Fitting a nanobody to a peptidase C39-like domain

The site on this target, a peptidase C39-like domain-containing protein from Eubacteriales, poses a problem of mixed chemistry. Basic and acidic side chains share the surface with proline, leucine and aromatic rings, so a binder must cover nonpolar patches while accommodating charges of both signs.

Target sequence: MTGNSTFEYYNANRDGKNVGDCTVRAISVALDQDWDTTYWGLCWEGYLAADMPSGNPVWGKYLRRKGWRRYLPEYEDMTVQEFAHEHPYGVYLLALDTHIVCVFDGRIVDTWNSGGKTVLYYWMED

Starting nanobody: QVQLVESGGGLVQSGDSLRLSCTASGRLSDAYYVGWYRQAPGKRRELVADIIGEDDIFYADSVKGRFTISRDNTKDTVYLQMNSLKPEDTAVYYCNAEKSYSNGQYWGKGTQVTVSS

Co-folded model of the target and the binder:
């Protein structure tokens, strides 16, 4: 029982650092843009909202501005690993209790495997 | 904890209007996100309309131009004005909110809207 066949380690941080930048990393993967572009985009959105750049309202508005839409997972208590298995194609940004992660063509792309965590809602491009 | 209670549903004819209300047991002004979702029989719960912050409003394509979401923080209430109702709008409508300082989402019990031809 591995449970990890869908996990792909990738650190999108500009300098490969292990810091609290999960929102910037996940969105950079999802939008296929460099970390700097995402960082400044979220900072600008945060400035306009007078809120922390990594806060749910800020990164949510950033995605909405880019044409992404918010959805509910297919069933209650769906895990990130179950989501990835059921979505082998497409790009998704999953909101977890204290984390955001990109599922890219069925792969959990991140610096640690959140496969066991519950998906609260997700974003995808409309 | 915030509790949400929906009201205003009912049975109406095609072309009629309804106004749904969702009243919070706590301060709704603390919620950065409020939304209306609906679930028709045999279908998944889907987003109808939401508000992020004060003025970032989204409507599903199926309801654009017919439905209007608003919030009145002085009454801790979210509204959904539904005009030109169609049989395909038949569903249970659920209110949803997220607070900036708490985790998770808050959901109401739902209110039934049935539109007959």
């Amino acid at each position: 029982m591995t449970g990890n066949s869908t996990f792909e380690y990738y650190n999108a941080n500009r300098d490969g650092k292990n810091v609290g930048d999960c929102t910037v990393r996940a969105i950079s993967v999802a939008l296929d843009q460099d970390w700097d572009t995402t960082y400044w985009g979220l900072c600008w959105e945060g400035y306009l909202a007078a809120d922390m750049p990594s806060g749910n309202p800020v990164w949510g508005k950033y995605l909405r501005r880019k044409g992404w839409r918010r959805y509910l997972p297919e069933y209650e208590d769906m895990t990130v690993q179950e989501f990835a298995h059921e979505h082998p194609y497409g790009v998704y940004l999953l909101a977890l209790d204290t984390h955001i992660v990109c599922v890219f063509d069925g792969r959990i792309v991140d610096t640690w495997n959140s496969g066991g965590k519950t998906v609260l809602y997700y974003w995808m491009e409309d | 904890q915030v509790q949400l209670v929906e009201s205003g549903g009912g049975l109406v004819q095609s072309g009629d209007s309804l106004r749904l209300s969702c009243t919070a047991s706590g301060r709704l002004s603390d919620a950065y996100y409020v939304g209306w979702y609906r679930q028709a029989p045999g279908k998944r719960r889907e987003l109808v309309a939401d508000i992020i912050g004060e003025d970032d409003i989204f409507y599903a394509d199926s309801v654009k131009g017919r439905f209007t979401i608003s919030r009145d923080n002085t009454k801790d209430t979210v509204y959904l004005q539904m005009n030109s109702l169609k049989p395909e709008d038949t569903a249970v409508y659920y209110c949803n909110a997220e607070k900036s300082y708490s985790n998770g989402q808050y959901w109401g019990k739902g209110t039934q809207v049935t539109v007959s031809s």

Numbering runs sequentially along each chain, not by an antibody scheme. All structures and outcomes here are a model's predictions, and none is a measurement. Each candidate is built on the best design so far, the incumbent, and compared with it.

At the start, the binder's CDR2 residues Asp50 and Asp56 form salt bridges with the target's Arg64, and Glu98 in CDR3 pairs with the target's Arg70. Framework residues Tyr37, Arg45 and Trp107 lie against the target's Leu72.

The first candidate, Y32F+E98K, underperforms badly in silico. The binder's Tyr32, in CDR1, had rested on the target's Pro57, and Glu98 had paired with the target's Arg70, but the model cannot place the variant reliably. A lysine facing that arginine would turn attraction into repulsion, a likely cost, though the lost tyrosine hydroxyl may also matter.

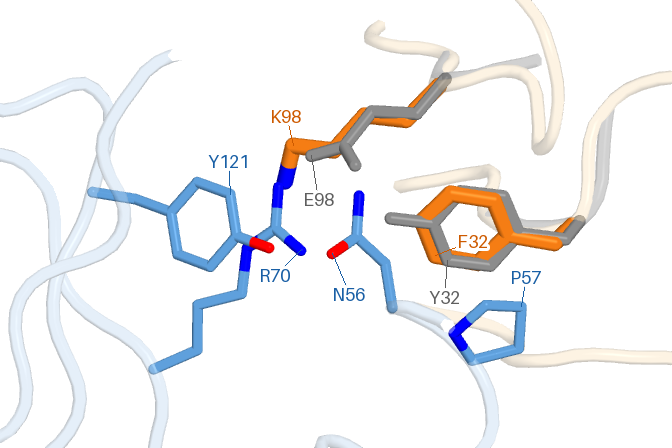
Y32F+E98K laid onto the earlier pose near the target's Pro57 and Arg70, with old side chains gray, new ones orange and target residues blue. The close-ups each come from a single predicted structure, whose polar contacts are dashed; the text goes by what most predictions agree on, which may be fewer bonds.

With Y32D+Y33S, predicted binding is sharply reduced. These CDR1 tyrosines had covered the target's Pro57 and Arg70, and no dependable pose emerges without them. Short polar side chains presumably cannot replace the broad ring faces.

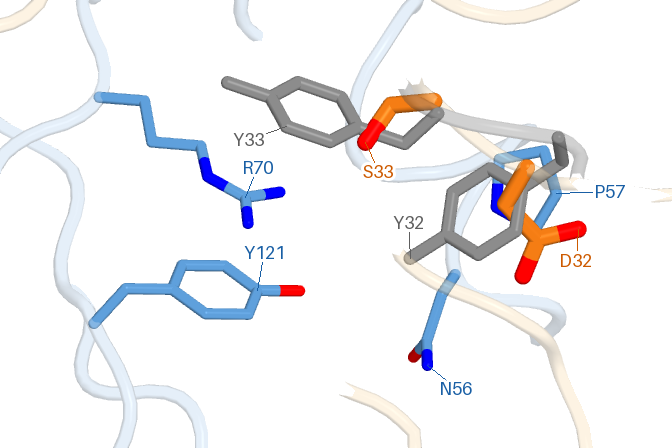
Y32D+Y33S laid onto the earlier pose near the target's Pro57 and Arg70.

I52Y+G104R is computed to be favorable and becomes the incumbent. In CDR2, Ile52 had met the target's Pro57, Lys61 and Arg64; tyrosine keeps Arg64 and reaches Arg70 and Trp123. In CDR3, Arg104 forms a salt bridge with the target's Asp97, where glycine had no lasting contact. Rings lie well against arginines and opposite charges attract, so either substitution could contribute.

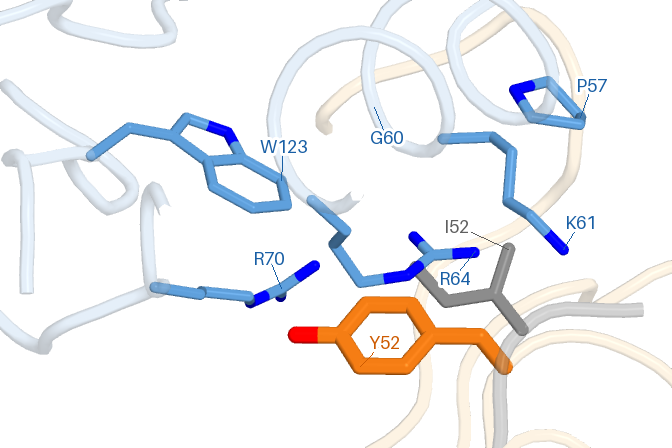
I52Y among the target's Pro57, Lys61, Arg64, Arg70 and Trp123.

Computed binding goes down with Y33F+R104M. Phenylalanine sits against the target's Arg70 as tyrosine did, but methionine gives up the salt bridge to the target's Asp97. The backbone of the binder's Tyr101 and Ser102 also loses its hydrogen bonds to the target's Asn56. The missing charge seems the likelier cause, perhaps by loosening CDR3.

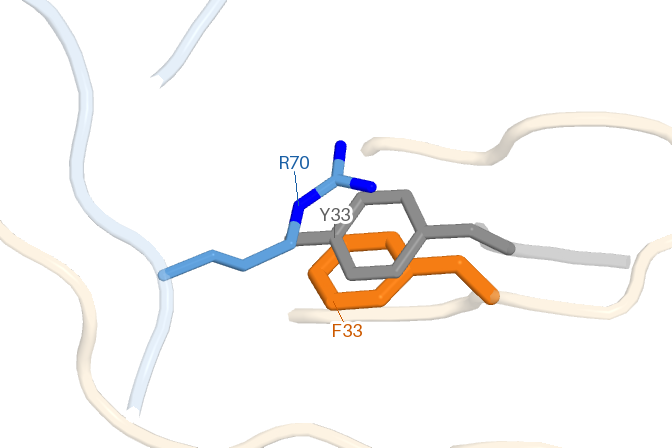
Y33F beside the target's Arg70.

Y52R+Y101H is much less likely to bind, by the model. Arginine brings positive charge close to the target's Arg64, and the binder's Asp56 loses its salt bridge there. In CDR3, His101 preserves hydrogen bonds to the target's Asp51 and Asn56 but not the tyrosine's close fit against Asp51 and Gly55. Repulsion and a smaller ring may both hurt.

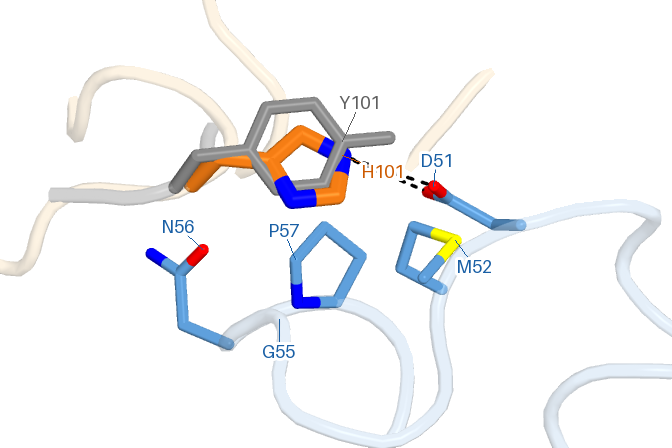
Y101H near the target's Asp51, Gly55 and Asn56.

Y52H+E98R is computed to be strongly unfavorable. The complex is too uncertain to read new contacts from. The binder's Glu98 had paired with the target's Arg70 and hydrogen-bonded to Asn56 and Tyr121, so an arginine here probably meets repulsion, as lysine would. Histidine also shrinks the ring that had lain against the target's Arg64.

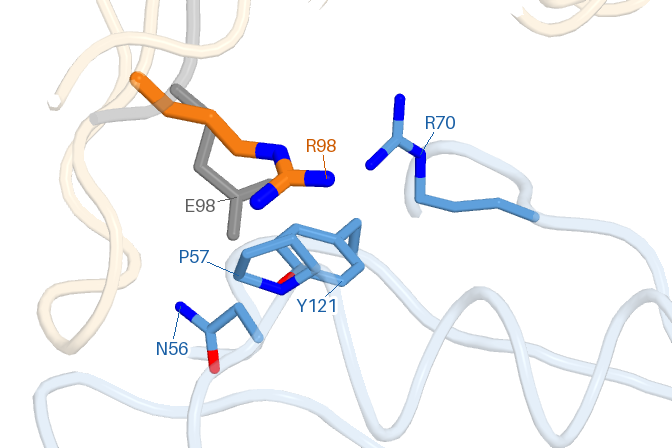
E98R near the target's Asn56, Arg70 and Tyr121.

Y32N+R104V underperforms in silico. Asparagine keeps the binder's contact with the target's Pro57 but loses Asn56, while valine only grazes the target's Asp97 and Leu120. Again a nonpolar replacement for the binder's Arg104 accompanies a decline, though the CDR1 change may share the blame.

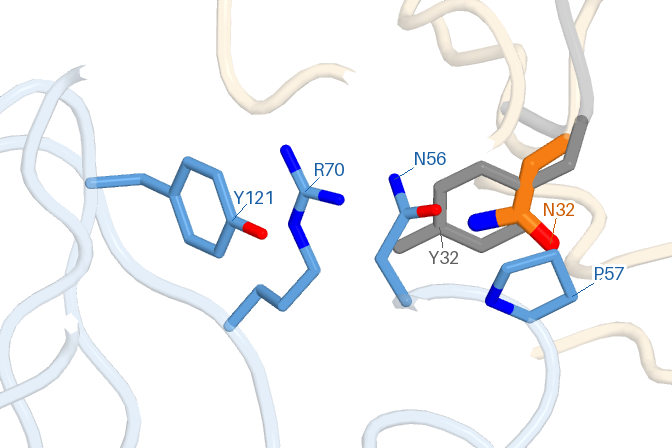
Y32N near the target's Asn56 and Pro57.

Predicted binding is improved by V34L+S100K+Q105L, and all three are carried forward. In CDR3, Ser100 had only brushed the target; lysine lies along the target's Pro57 and forms a salt bridge with Asp51. Leu105 gives up glutamine's hydrogen bond to the target's Arg70 but stays against Tyr121, a suitable partner for a nonpolar side chain. Position 34, in CDR1, has no persistent contact either way. The added reach of lysine is a plausible but unisolated source of the gain.

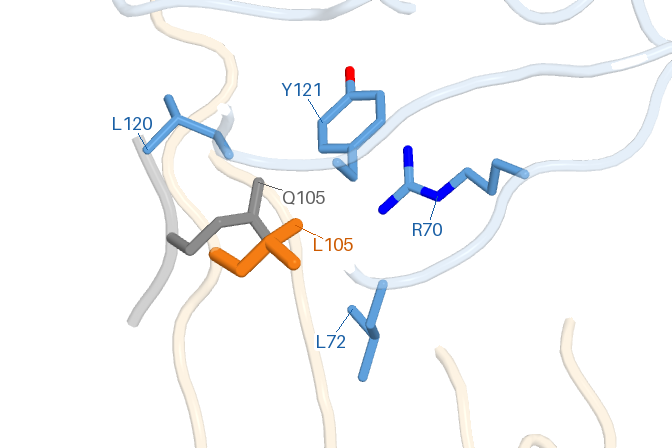
Q105L near the target's Arg70, Leu72 and Tyr121.

R104L+L105V sends computed binding steeply down. The model finds no trustworthy arrangement for the pair. Leucine cannot reproduce the salt bridge to the target's Asp97, and the shorter valine may fall short of the target's Tyr121.

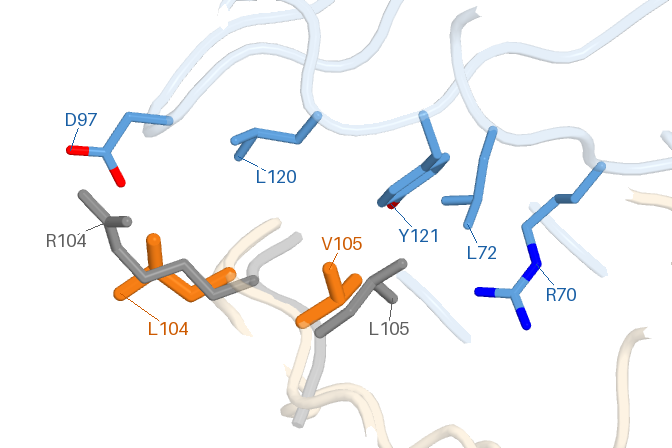
R104L+L105V near the target's Asp97, Leu120 and Tyr121.

Y52K+I57F+S102Y is computed to be unfavorable. In this incumbent, the binder's Tyr52 spreads across the target's Pro57, Gly60, Lys61 and Arg64 and hydrogen-bonds to the Asn56 backbone. Lysine exchanges all that for a like charge near Arg64, the most evident liability. The binder's Phe57 finds no stable partner, and the new backbone hydrogen bond from Tyr102 to the target's Asn56 apparently cannot compensate.

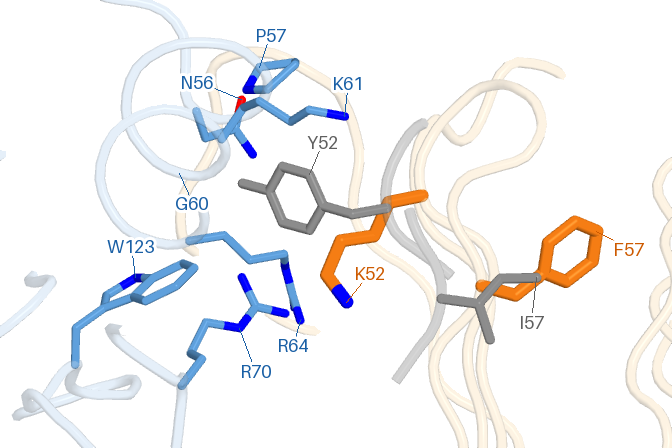
Y52K+I57F near the target's Pro57, Lys61 and Arg64.

Y33F+S102T leaves predicted binding essentially unchanged, and the incumbent stays. The binder's ring at 33 still meets the target's Arg70, and threonine, like serine, only skims the target's Asn56. The Tyr33 hydroxyl appears dispensable, which supports blaming R104M for the earlier decline with Y33F.

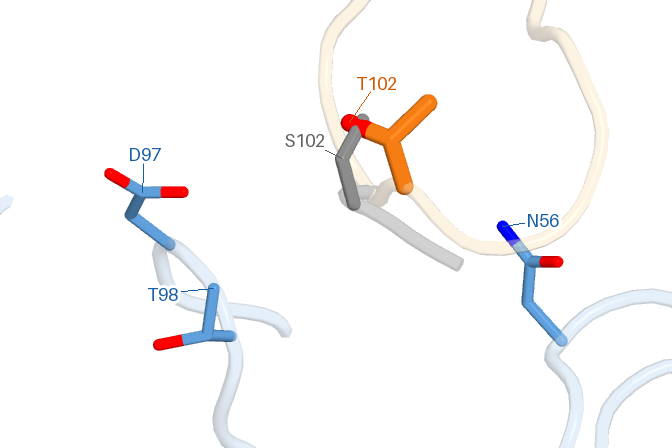
S102T near the target's Asn56 and Asp97.

G53D+E98Q outperforms the incumbent in silico and replaces it. Glutamine trades the salt bridge with the target's Arg70 for a hydrogen bond and retains the one to Tyr121. The binder's Lys100 gains backbone hydrogen bonding to the target's Asn56, while Asp50 loses its pairing with Arg64. Asp53, in CDR2, makes no regular contact. The contacts do not clearly explain the gain, but they suggest that position 98 can do without negative charge.

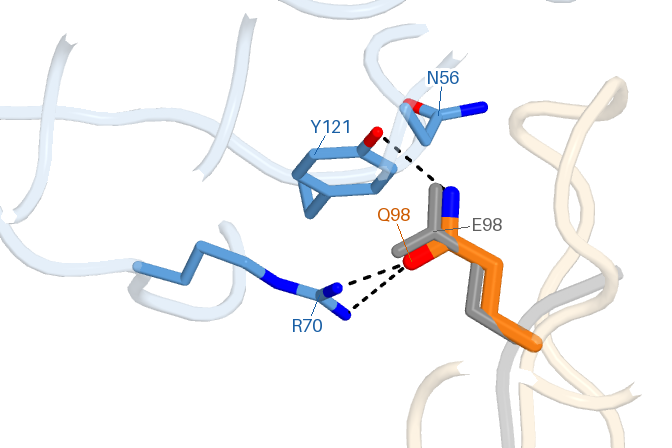
E98Q near the target's Asn56, Arg70 and Tyr121.

With Y52L+D56E+Y101F, predicted binding is reduced. Leucine makes only glancing contact with the target's Arg64. Glutamate touches the target's Lys61 but loses aspartate's salt bridges to Lys61 and Arg64, so equal charge does not ensure equal geometry. Phenylalanine meets the target's Met52 and Gly55 but has no hydroxyl to offer Asp51. Any of these losses could outweigh the restored pairing of the binder's Asp50 with Arg64.

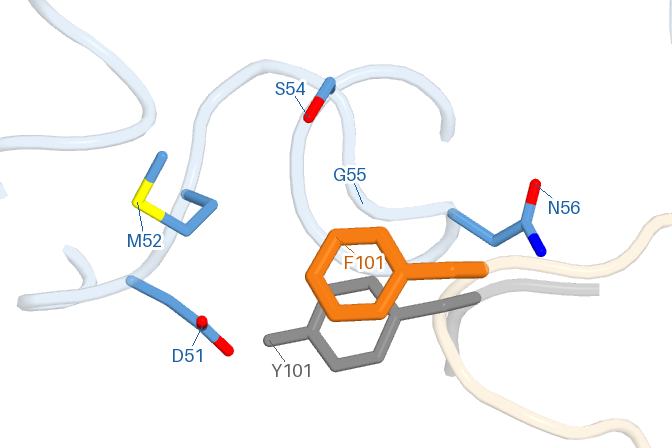
Y101F near the target's Asp51, Met52 and Gly55.

F58I+S102R is more likely to bind, by the model, and becomes the incumbent. In CDR2, isoleucine contacts the target's Arg64 and Arg69, where phenylalanine met only Arg69. Arg102 keeps serine's backbone hydrogen bond to the target's Asn56, with no evident role for its charge. The binder's Asp50 now pairs with the target's Arg70, Tyr101 reaches Pro57 and Asn103 hydrogen-bonds to Asn56, while the CDR1 tyrosines lose their close contacts. The gain may come from this wider resettling.

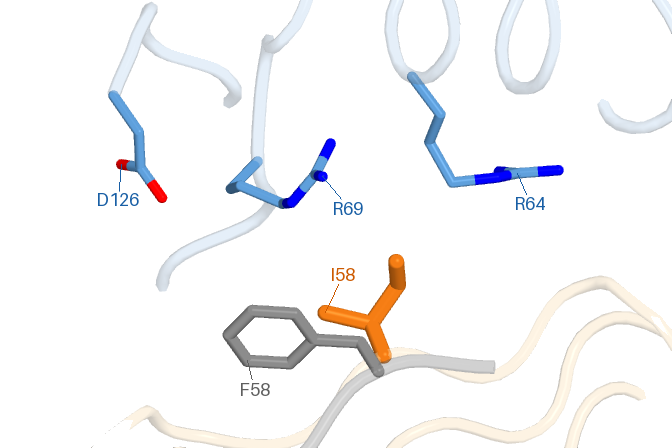
F58I beside the target's Arg64 and Arg69.

Computed binding falls with K100R+L105D. Both form salt bridges, Arg100 with the target's Asp51 and Asp105 with the target's Arg70. However, the leucine's contact with the target's Tyr121 disappears, the binder's Asp50 loses Arg70, and Gln98 loses its hydrogen bonds to Arg70 and Tyr121. The new pairs seem to displace a better network.

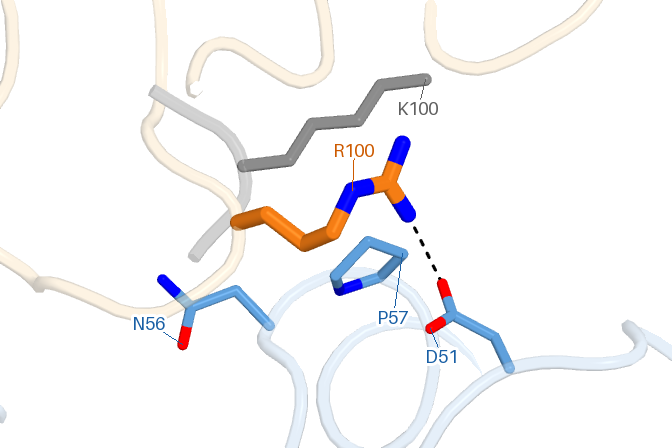
K100R near the target's Asp51, Asn56 and Pro57.

Y52I+I58Y underperforms by a wide margin in silico. Ile52 still touches the target's Arg64, but Tyr58 meets only Arg69. The recently gained contacts of the binder's Asp50, Tyr101 and Asn103 vanish as CDR1 returns to the surface. Swapping the ring and the branched side chain appears to undo the resettling.

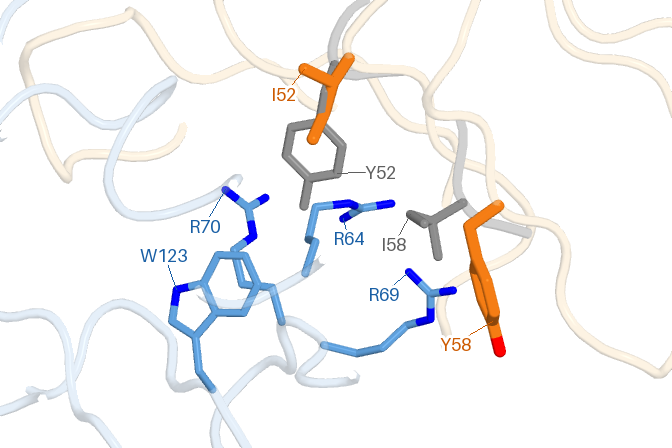
Y52I+I58Y near the target's Arg64, Arg69 and Arg70.

Predicted binding is greatly reduced for Y33S+Y52Q. The binder's Tyr33 was already marginal, and serine only brushes the target's Arg70. Glutamine scarcely reaches the target's Arg64, the binder's Ile58 loses Arg64 and Arg69, and Asp50 loses Arg70. The ring at 52 may help seat all of CDR2.

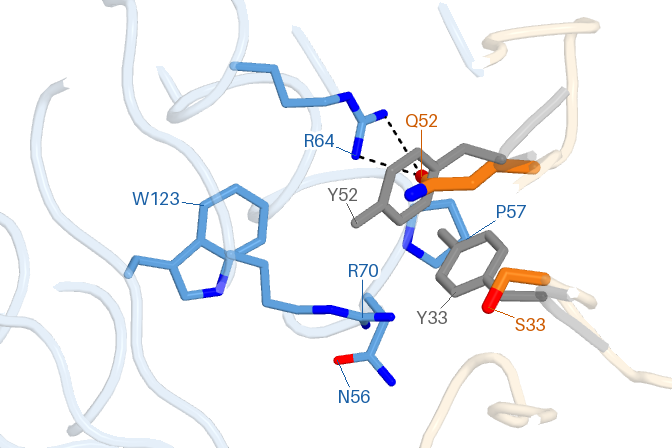
Y33S+Y52Q near the target's Pro57, Arg64 and Arg70.

Y33S+Y52F is computed to be unfavorable. Phenylalanine keeps the contact with the target's Arg64, and serine hydrogen-bonds to Arg70, but the binder's Tyr101 loses Pro57 and Asn103 loses its hydrogen bonds to Asn56 and Tyr121. Since Y33S is shared, the milder decline than with glutamine suggests that a ring helps at 52. The remaining deficit could belong to either substitution.

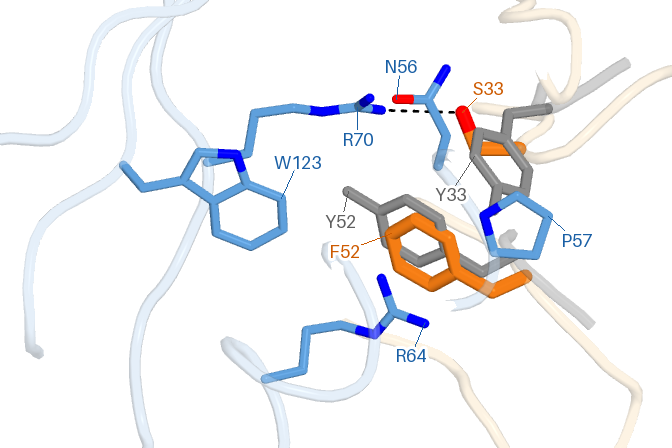
Y33S+Y52F near the target's Asn56, Arg64 and Arg70.

The best design overall carries V34L+I52Y+G53D+F58I+E98Q+S100K+S102R+G104R+Q105L. It far outperforms the starting nanobody in silico, and the model is confident of its interface.

Final nanobody: QVQLVESGGGLVQSGDSLRLSCTASGRLSDAYYLGWYRQAPGKRRELVADIYDEDDIIYADSVKGRFTISRDNTKDTVYLQMNSLKPEDTAVYYCNAQKKYRNRLYWGKGTQVTVSS

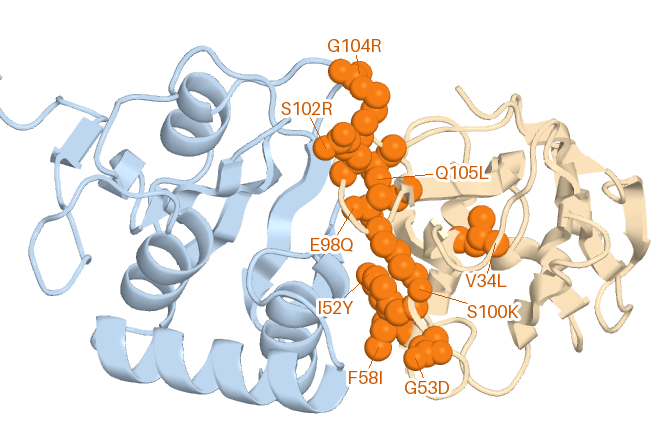
The final complex, with the target pale blue, the binder pale orange and side chains that differ from the start as orange spheres.

The predictions favor a CDR2 that complements the target's arginines: tyrosine at 52 against Arg64, aspartates at 50 and 56 paired with Arg70 and Arg64, and a compact nonpolar isoleucine at 58 against Arg64 and Arg69. The framework's Tyr37, Arg45 and Trp107 cover the target's Leu72, and its Arg44 meets Glu74, though these positions are untested.

In CDR3, they favor glutamine at 98 to hydrogen-bond with the target's Arg70 and Tyr121, lysine at 100 along Pro57, tyrosine at 101 to bond with Asp51, and leucine at 105 against Tyr121. The binder's backbone at 100 and 102 engages the target's Asn56, and its Asn103 bonds to Asn56, Leu96 and Tyr121. Arginine is preferred at 104, although its earlier salt bridge to the target's Asp97 is not among the final contacts.

The predictions argue against positive charge at binder positions 52 and 98, which face arginines, against nonpolar replacements at 104, against stripping the CDR1 rings, and against new salt bridges that displace existing hydrogen bonds. Because the substitutions come in groups, these preferences are inferences, firmest where several candidates agree.